Target, a SET domain-containing protein from Alphaproteobacteria: MAPGWRLSPGVLDTRPMATSSGGTRVEVKTSPLHGRGLFASTDIPAGALLGVYPLLILSHEDTERLKPTRIYHYVFYVDEREEDGAVRAAVAFGEISMCNHSPAANADFYVDAAAETVTLTSRVALKAGDEILIDYEDFADEAI

Starting antibody Fv, each chain numbered sequentially: VH: QVQLQESGPGLVKPSQTLSLTCSFSGFSFSTSRIRVGWIRQPSGKGLEWLAYINWRDKKHYNPSLKSRLTISKDTSKNQVSLKITSVTAADTAVYFCARDDSGSIGYWGQGTLVTVSS VL: DIQMTQSTSSLSASVGDRVTITCRASQRISGPLAWYQQKPGKAVKLLIYYADNLESGVPSRFSGSGSGTDYTLTISSLQQEDFATYFCQQSLTYPFTFGQGTKLEIK

The predicted pose of the binder on its target:
Amino acid sequence: MAPGWRLSPGVLDTRPMATSSGGTRVEVKTSPLHGRGLFASTDIPAGALLGVYPLLILSHEDTERLKPTRIYHYVFYVDEREEDGAVRAAVAFGEISMCNHSPAANADFYVDAAAETVTLTSRVALKAGDEILIDYEDFADEAI
Amino acid sequence: QVQLQESGPGLVKPSQTLSLTCSFSGFSFSTSRIRVGWIRQPSGKGLEWLAYINWRDKKHYNPSLKSRLTISKDTSKNQVSLKITSVTAADTAVYFCARDDSGSIGYWGQGTLVTVSS
Amino acid sequence: DIQMTQSTSSLSASVGDRVTITCRASQRISGPLAWYQQKPGKAVKLLIYYADNLESGVPSRFSGSGSGTDYTLTISSLQQEDFATYFCQQSLTYPFTFGQGTKLEIK
């Protein structure tokens, strides 16, 4: 190991200083629906950016290897190969991975495979304390 | 303009299969938030959700009817179909085609009455 | 499954009245609650989505409120055309479920 390593205080890769006068608009808490969940910490208007999260996109083969594991319940669909239907999934790094599912999702997510990100936005206005829900069976069209 | 129209047999004998078709226009399966499916209402009673299918062919069924339901879509014809096997008089109802946008049904068909009788 | 209960099956009111119709969920749903209007011979019509959002083209005398398990539909000044049956519906999770309906009658 290299001698003289040090920590850089206050440097975080998932903590952008883009906006906000005071803090994070979302928080992870115990969910009455299932396990942990993502919650609005303040009132949030419809169409607001909640976060942008890096993805690790898995190969078709690695996606197949994950299917019997617990982590497969936390992945995002990316695409499928036309000739055999083999799927690529992605792991998101950040609180979006704790976001629970509802068919009546109050937030949208958008997978951008080229940028290797997933973006979370509010679909309707949220009140402080509302659980943020996405529809895992949806995905936004990432092609333009 | 969005339109949904049900077609069905009107009368079905007990133990047979009830087949319904919803033809729709003014939209296509183009977003993962859009689901098309079926809701029924027996005479003088409430509404019962039966099944949805989304643009990625994901299907959800009311567990109270379990394996008797089959939903399918034909994207090229803008149609969604429902089959109910082994029907009884309890399946007599008005059947509605519905388009669900993110958990609310903004568009309903006019409904088609199906009577199960010998 | 989430059961939706509309405890009042029938409600009588006069034109111009303020009317409230209630709906209770068997567990917290926290938002994805819709209200529908059904009239004989007419298509079912969405009035309110996500508890308190007014559907486009619906008169502003209709409003929704509530959170958690308890939800209400309010008609601020009842009109002749508002006599109908009203249903609530949850869509937090499958199976989607409706309340039994509240029939709003003249008198």
């Amino acid at each position: 190991m290299a001698p003289g390593w040090r920590l850089s205080p206050g440097v975080l890769d998932t903590r952008p200083m883009a906006t906000s006068s005071g803090g994070t608009r979302v928080e992870v808490k115990t969910s009455p629906l299932h396990g942990r969940g993502l919650f609005a910490s303040t009132d949030i208007p419809a169409g607001a950016l909640l976060g942008v999260y890096p993805l690790l996109i898995l190969s078709h083969e690695d996606t197949e290897r994950l299917k019997p594991t617990r982590i497969y319940h936390y992945v995002f669909y990316v695409d499928e190969r036309e000739e055999d239907g083999a799927v690529r999934a992605a792991v998101a790094f950040g609180e979006i991975s704790m976001c629970n599912h509802s068919p009546a999702a109050n937030a949208d997510f958008y997978v951008d495979a080229a940028a290797e990100t997933v973006t979370l936005t509010s679909r309707v206005a949220l009140k402080a304390g509302d659980e943020i829900l996405i529809d895992y069976e949806d995905f936004a069209d990432e092609a333009i | 303009q969005v339109q949904l129209q049900e077609s069905g047999p009107g009368l079905v004998k007990p133990s047979q299969t009830l087949s319904l078709t919803c033809s729709f226009s003014g939209f296509s399966f183009s977003t993962s938030r859009i689901r098309v499916g079926w809701i029924r209402q027996p005479s003088g009673k409430g509404l019962e959700w039966l099944a949805y299918i989304n643009w990625r062919d994901k299907k959800h069924y009311n567990p109270s009817l379990k394996s008797r339901l089959t939903i399918s879509k034909d994207t090229s014809k803008n149609q969604v179909s429902l089959k109910i096997t082994s029907v009884t008089a309890a399946d007599t109802a008005v059947y509605f085609c519905a388009r669900d946008d993110s958990g609310s049904i903004g568009y309903w068909g006019q409904g088609t009455l199906v009577t199960v009788s010998s | 499954d989430i059961q939706m209960t509309q405890s009042t099956s029938s409600l009588s009111a006069s034109v111009g009245d303020r009317v409230t119709i209630t709906c209770r969920a068997s567990q917290r749903i926290s938002g994805p609650l819709a209200w529908y209007q059904q009239k004989p011979g007419k298509a079912v019509k969405l009035l309110i989505y996500y508890a308190d959002n007014l559907e486009s083209g619906v008169p502003s005398r209709f409003s929704g409120s509530g959170s958690g398990t308890d939800y209400t539909l309010t008609i601020s000044s009842l009109q002749q055309e508002d006599f109908a049956t009203y249903f609530c519906q949850q869509s937090l999770t499958y199976p989607f479920t409706f309340g039994q309906g509240t029939k709003l009658e003249i008198k």

All structures and binding effects here are computed predictions, not measurements.

The first candidate changes heavy serine 32 to asparagine and light serine 91 to phenylalanine. Heavy Ser32 has no steady target contact, while light Ser91 shares a backbone hydrogen bond with target Ala104. Computed binding goes down sharply, and no reliable pose emerges. The ring may crowd the Ala104 loop, but the two mutations cannot be separated.

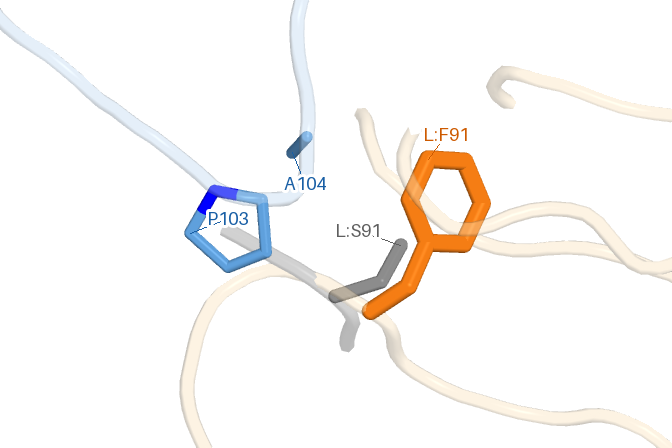
Light serine 91 to phenylalanine near target Pro103 and Ala104, with the old side chain gray, the new one orange and target residues blue. In every panel, a dashed line is a polar contact in that particular model; the text goes by what most predictions agree on, which may be fewer bonds.

Next come heavy arginine 35 to methionine, tryptophan 55 to leucine and arginine 56 to methionine. Arg35 forms a salt bridge with target Asp135 and contacts Pro103, Trp55 has no steady partner, and Arg56 grazes target Tyr77, Glu80, Glu137 and Phe139. Predicted binding is much weaker, and the antibody's placement is uncertain. Removing two positive charges probably suits this acidic surface poorly.

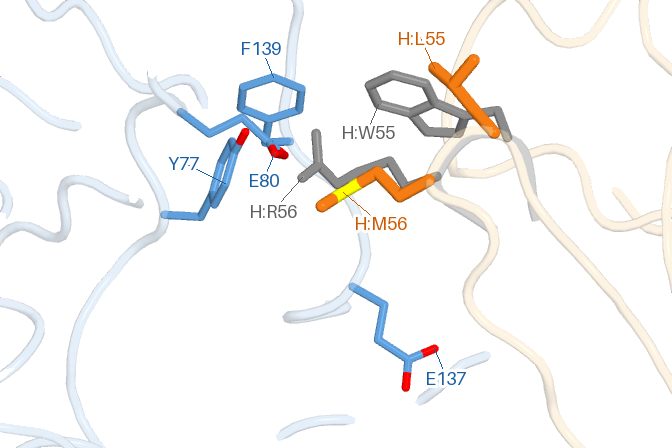
Heavy arginine 56 to methionine and tryptophan 55 to leucine, overlaid on the earlier pose, with target Tyr77, Glu80, Glu137 and Phe139.

Heavy serine 32 to asparagine returns, now with light serine 91 to aspartate. Of the two serines, only light Ser91 holds the target, at Ala104. The pair is predicted to weaken binding greatly. With no dependable pose, either the shared asparagine or a charge beside the target backbone could be responsible.

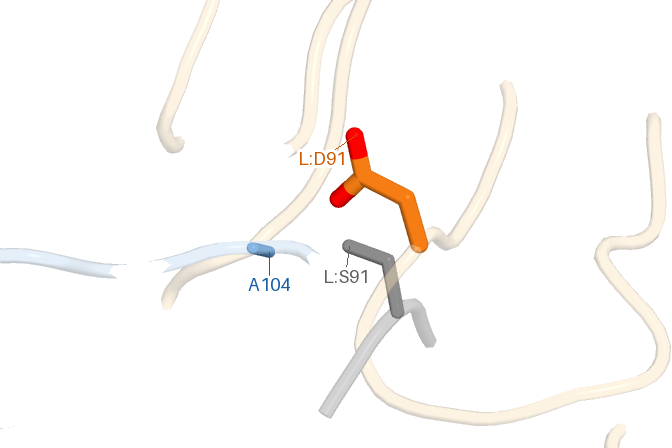
Light serine 91 to aspartate beside target Ala104.

Another candidate takes heavy asparagine 54 to histidine and tryptophan 55 to aspartate. Asn54 brushes target Glu137, and Trp55 makes no lasting contact. Computed binding goes down. The pose is too uncertain to read, though a new carboxylate might repel target Glu137 and Asp138.

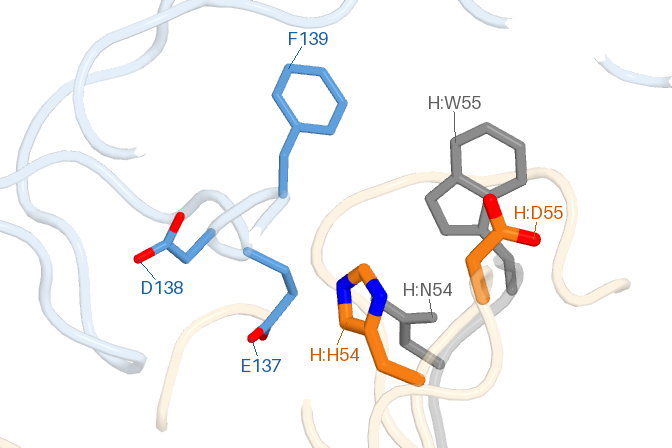
Heavy asparagine 54 to histidine and tryptophan 55 to aspartate, with target Glu137, Asp138 and Phe139.

Heavy arginine 35 to lysine is paired with heavy tryptophan 55 to serine. Arg35, in CDR-H1, bridges to target Asp135 and both packs against Pro103 and bonds to its backbone; Trp55 is unengaged. Predicted binding is stronger, and this becomes the running best. Lys35 keeps only the salt bridge. Heavy Ser32 gains hydrogen bonds to the backbone of target Glu137 and Asp138, while light Ser91 loses its bond. Smaller side chains that preserve the charge may let the heavy loops settle closer.

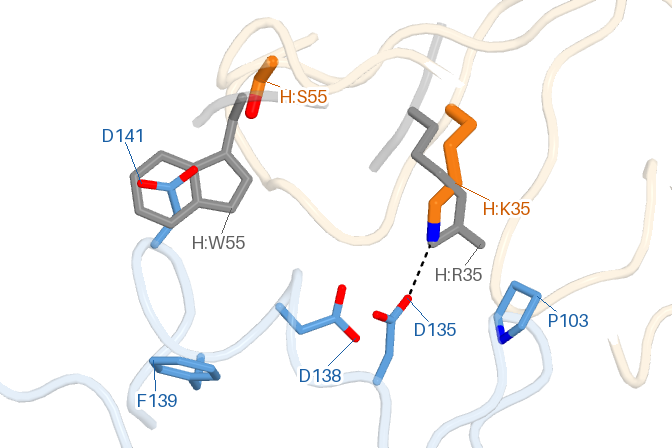
Heavy arginine 35 to lysine and tryptophan 55 to serine, with target Pro103, Asp135, Asp138, Phe139 and Asp141.

On that background come light proline 32 to alanine and tyrosine 50 to phenylalanine. Pro32 rests on target Ala104, and Tyr50, in CDR-L2, hydrogen-bonds to the backbone of target Ala104, Ala105 and Asn106. Computed binding goes up, and both mutations are kept. Phe50 lies against those residues and target Val124, Ala32 only skims Ala104, and light Ser91 regains its backbone bond. This patch seems content with nonpolar packing, though neither mutation is tested alone.

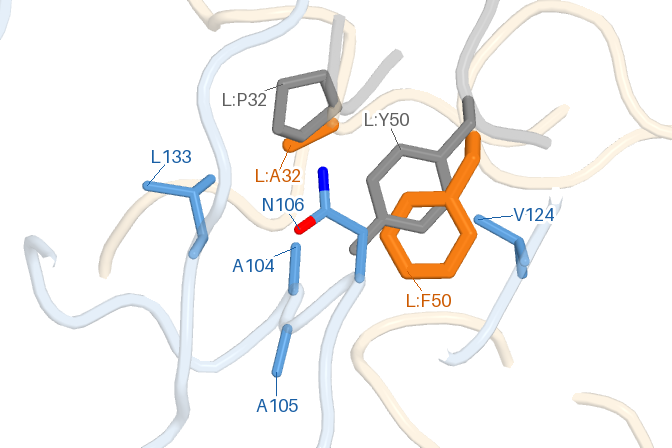
Light tyrosine 50 to phenylalanine and proline 32 to alanine, with target Ala104, Ala105, Asn106, Val124 and Leu133.

The next mutations are heavy arginine 33 to tyrosine and light serine 91 to tyrosine. Arg33 now pairs with target Asp108 while lying against the like-charged Arg123, and Ser91 bonds to target Ala104. Predicted binding is far weaker than for the running best. Light Tyr91 keeps the backbone bond, but heavy Tyr33 merely grazes target Asp135, and heavy Ser32 loses its hydrogen bonds. The added bulk may unseat CDR-H1.

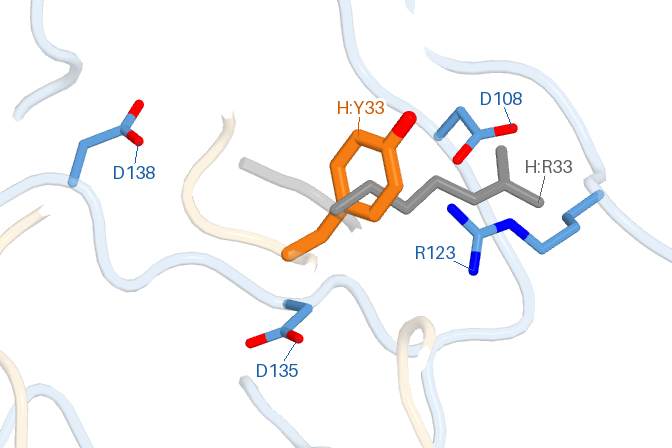
Heavy arginine 33 to tyrosine, with target Asp108, Arg123, Asp135 and Asp138.

One candidate combines heavy serine 32 to threonine, light phenylalanine 50 to tyrosine and light serine 91 to glycine. Ser32 bonds to the backbone of target Glu137 and Phe139, Phe50 covers the Ala104 loop and Val124, and Ser91 bonds to Ala104. Computed binding is about level, so the running best stands. Thr32 bonds to target Glu137 and Asp138, and Tyr50 to Ala105. Gly91 retains the Ala104 bond, which needs no side chain.

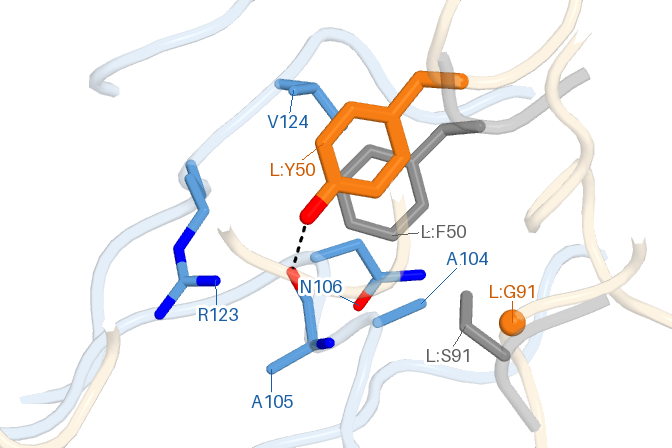
Light phenylalanine 50 to tyrosine and serine 91 to glycine, with target Ala104, Ala105, Asn106, Arg123 and Val124.

Heavy serine 102 to aspartate comes with light serine 91 to tyrosine. The heavy serine, in CDR-H3, hydrogen-bonds to target Arg123, and the light one to Ala104. Together they are predicted to weaken binding. Asp102 forms no salt bridge with Arg123, Tyr91 trades its bond for packing, and heavy Gly103 loses a backbone bond to target Pro103. Larger residues may hold the backbones apart.

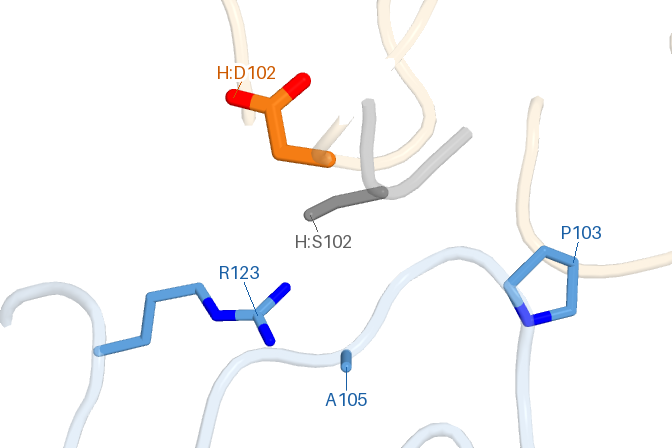
Heavy serine 102 to aspartate, with target Pro103, Ala105 and Arg123.

Heavy serine 102 to tyrosine is then tried with light serine 30 to aspartate. Heavy Ser102 bonds to target Arg123, and light Ser30 lightly touches target Leu33 and Glu131. Computed binding goes down. Tyr102 leans on Arg123 without the hydrogen bond, and Asp30 finds no steady partner, perhaps repelled by Glu131.

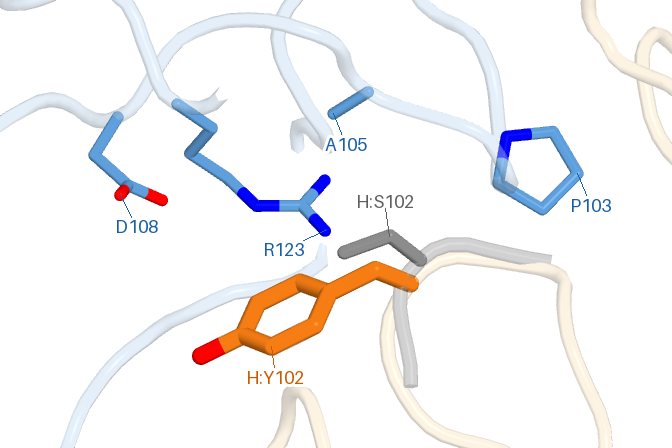
Heavy serine 102 to tyrosine, with target Pro103, Ala105, Asp108 and Arg123.

The following candidate changes heavy threonine 31 to tyrosine and light phenylalanine 96 to tryptophan. Thr31 just reaches target Asp141, and Phe96, in CDR-L3, sits against target Pro103. Predicted binding is much weaker. Both new rings make the same contacts as their predecessors, which leaves the drop unexplained.

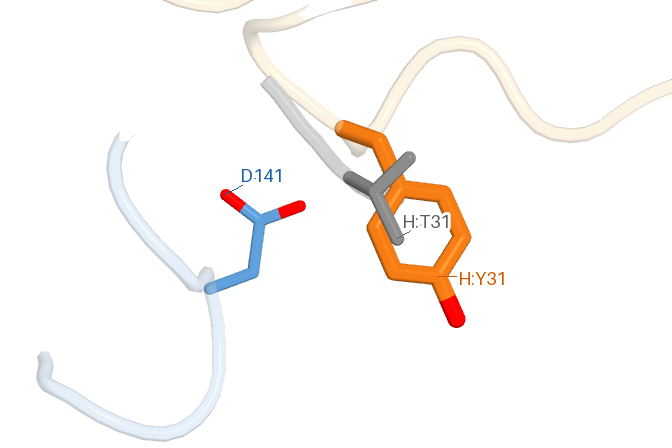
Heavy threonine 31 to tyrosine near target Asp141.

Heavy arginine 33 to serine is joined by light aspartate 52 to glutamate. The old residues form salt bridges with target Asp108 and Lys127, respectively. Computed binding hardly moves, and neither mutation is kept. Glu52 still pairs with Lys127, but the pose shifts: heavy Lys35 lets go of target Asp135, while light Ser30 engages target Asp130 and Glu131. The gains and losses may cancel.

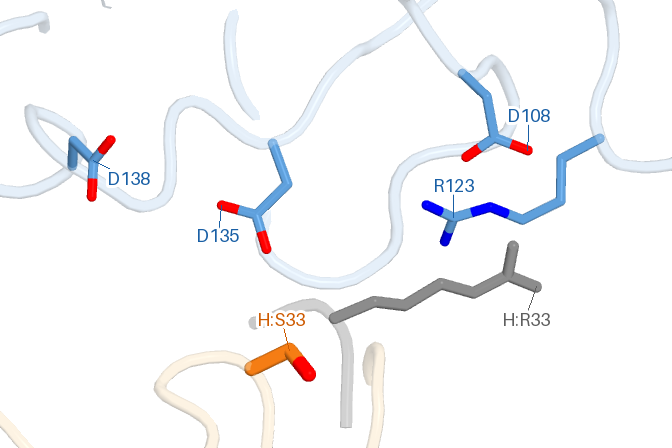
Heavy arginine 33 to serine, with target Asp108, Arg123, Asp135 and Asp138.

Next are heavy serine 32 to threonine, heavy asparagine 54 to arginine and light serine 30 to asparagine. Ser32 contacts target Glu137 through Phe139, Asn54 only brushes Glu137, and Ser30 skims Leu33 and Glu131. The set is predicted to strengthen binding and becomes the running best. In a shifted pose, Arg54 in CDR-H2 forms salt bridges with target Asp135 and Glu137, Asn30 bonds to the backbone of target Glu131, and Thr32 rests on Asp138. Turning marginal contacts into polar pairings probably helps, though no single mutation is isolated.

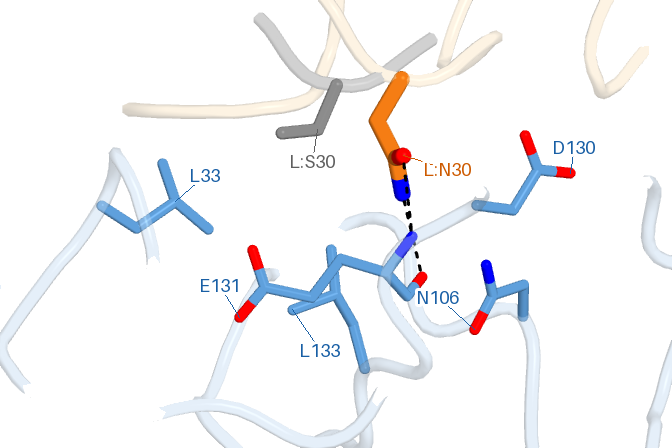
Light serine 30 to asparagine, with target Leu33, Asn106, Asp130, Glu131 and Leu133.

From there, a candidate changes heavy arginine 33 to glycine and light glycine 31 to asparagine. Arg33 bridges to target Asp108 near Arg123, and Gly31 has no regular contact. Predicted binding is essentially unchanged, and the running best stays. Gly33 has no steady partner, and Asn31 grazes target Asp130. Relief of repulsion from Arg123 may offset the lost bridge, as it might with serine here.

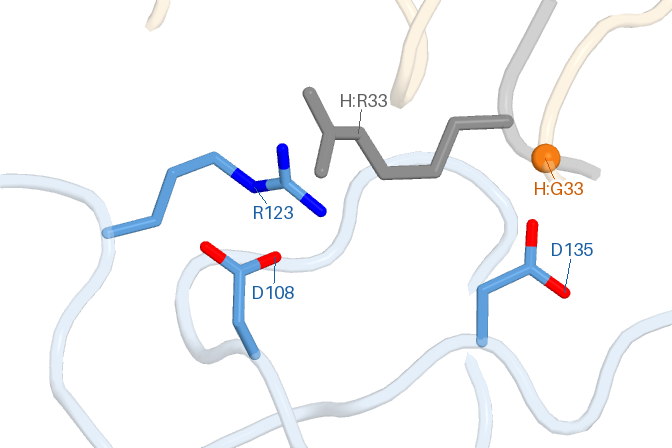
Heavy arginine 33 to glycine, with target Asp108, Arg123 and Asp135.

Heavy arginine 54 to asparagine is combined with light asparagine 30 to threonine. Arg54 pairs with target Asp135 and Glu137, and Asn30 holds target Glu131. Computed binding goes down. Asn54 scarcely reaches Glu137, and Thr30 lies against target Leu33 instead. This suggests that the salt bridges, the Glu131 bond or both contribute.

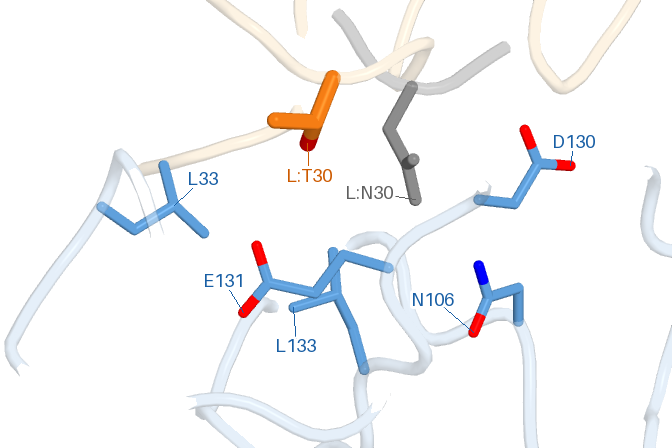
Light asparagine 30 to threonine, with target Leu33, Asn106, Asp130, Glu131 and Leu133.

Another candidate takes light alanine 32 to isoleucine and aspartate 52 to lysine. Ala32 skims target Ala104, and Asp52 pairs with target Lys127. These are predicted to weaken binding substantially. Ile32 meets target Leu133, and Lys52 bridges to Asp130 while lying against Lys127. Light Asn30 and Ser91 lose their hydrogen bonds. Added bulk, adjacent positive charges or both may displace the light loops.

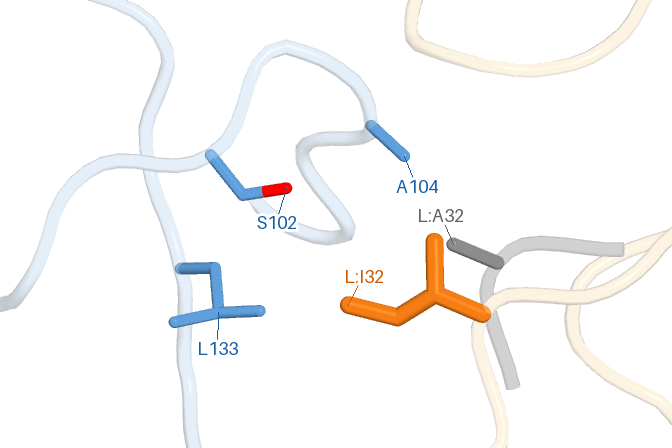
Light alanine 32 to isoleucine, with target Ser102, Ala104 and Leu133.

Heavy serine 102 to threonine is tried with light asparagine 30 to proline. Heavy Ser102 now only brushes target Pro103 through Ala105 and Arg123, while Asn30 bonds to target Glu131. Predicted binding is far weaker. Thr102 gains a hydrogen bond to Arg123, but Pro30 loses contact and light Asp52 parts from target Lys127. Proline cannot donate a hydrogen bond and may also distort CDR-L1.

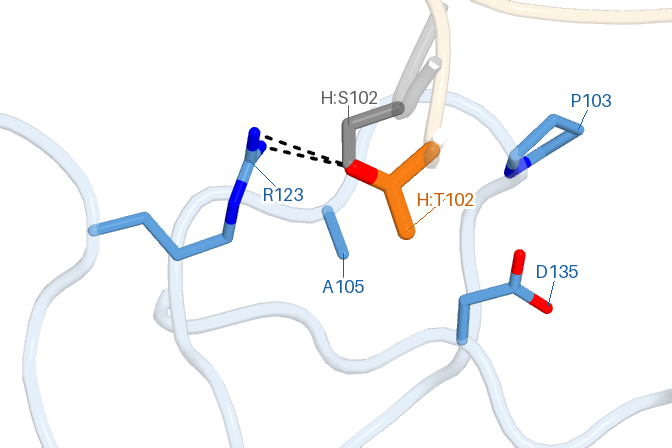
Heavy serine 102 to threonine, with target Pro103, Ala105, Arg123 and Asp135.

The best design overall carries heavy Thr32, Lys35, Arg54 and Ser55 with light Asn30, Ala32 and Phe50. Its predicted binding is far stronger than at the start, and its interface is modelled with moderate confidence.

Final sequence: VH: QVQLQESGPGLVKPSQTLSLTCSFSGFSFSTTRIKVGWIRQPSGKGLEWLAYIRSRDKKHYNPSLKSRLTISKDTSKNQVSLKITSVTAADTAVYFCARDDSGSIGYWGQGTLVTVSS VL: DIQMTQSTSSLSASVGDRVTITCRASQRINGALAWYQQKPGKAVKLLIYFADNLESGVPSRFSGSGSGTDYTLTISSLQQEDFATYFCQQSLTYPFTFGQGTKLEIK

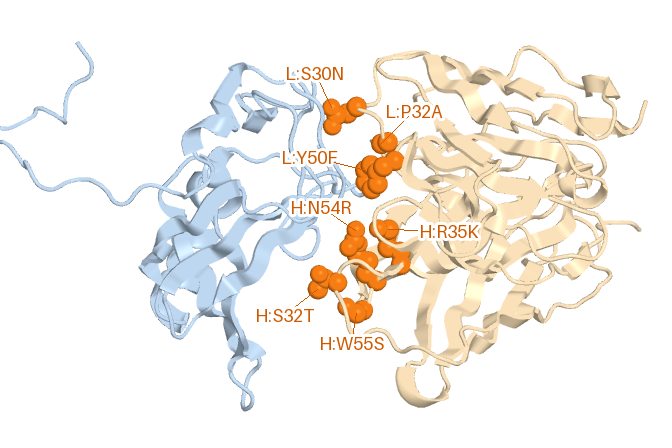
The final complex, target pale blue and antibody pale orange, with side chains that differ from the start as orange spheres.

The predictions favor positive heavy-chain residues facing the target's acids: Lys35 at Asp135, Arg54 at Asp135 and Glu137, and Arg56 at Glu80. Heavy Arg33, close to target Arg123, appears dispensable. On the light chain they favor aromatic packing, with Phe50 over target Ala104 through Asn106 and Val124, and Tyr94 and Phe96 against target Pro103. They also favor an acid at light 52 for target Lys127, asparagine at light 30 for the target's Glu131 backbone, and small residues at light 32, light 91 and heavy 102, around the target's Ala104 loop.

Predicted binding is weaker in candidates that enlarge those small residues, remove the charges at heavy 35, 54 or 56, reverse the charge at light 52, put proline or aspartate at light 30, or combine heavy Tyr31 with light Trp96. Since every mutation comes with others, these cautions apply most firmly to the combinations tried.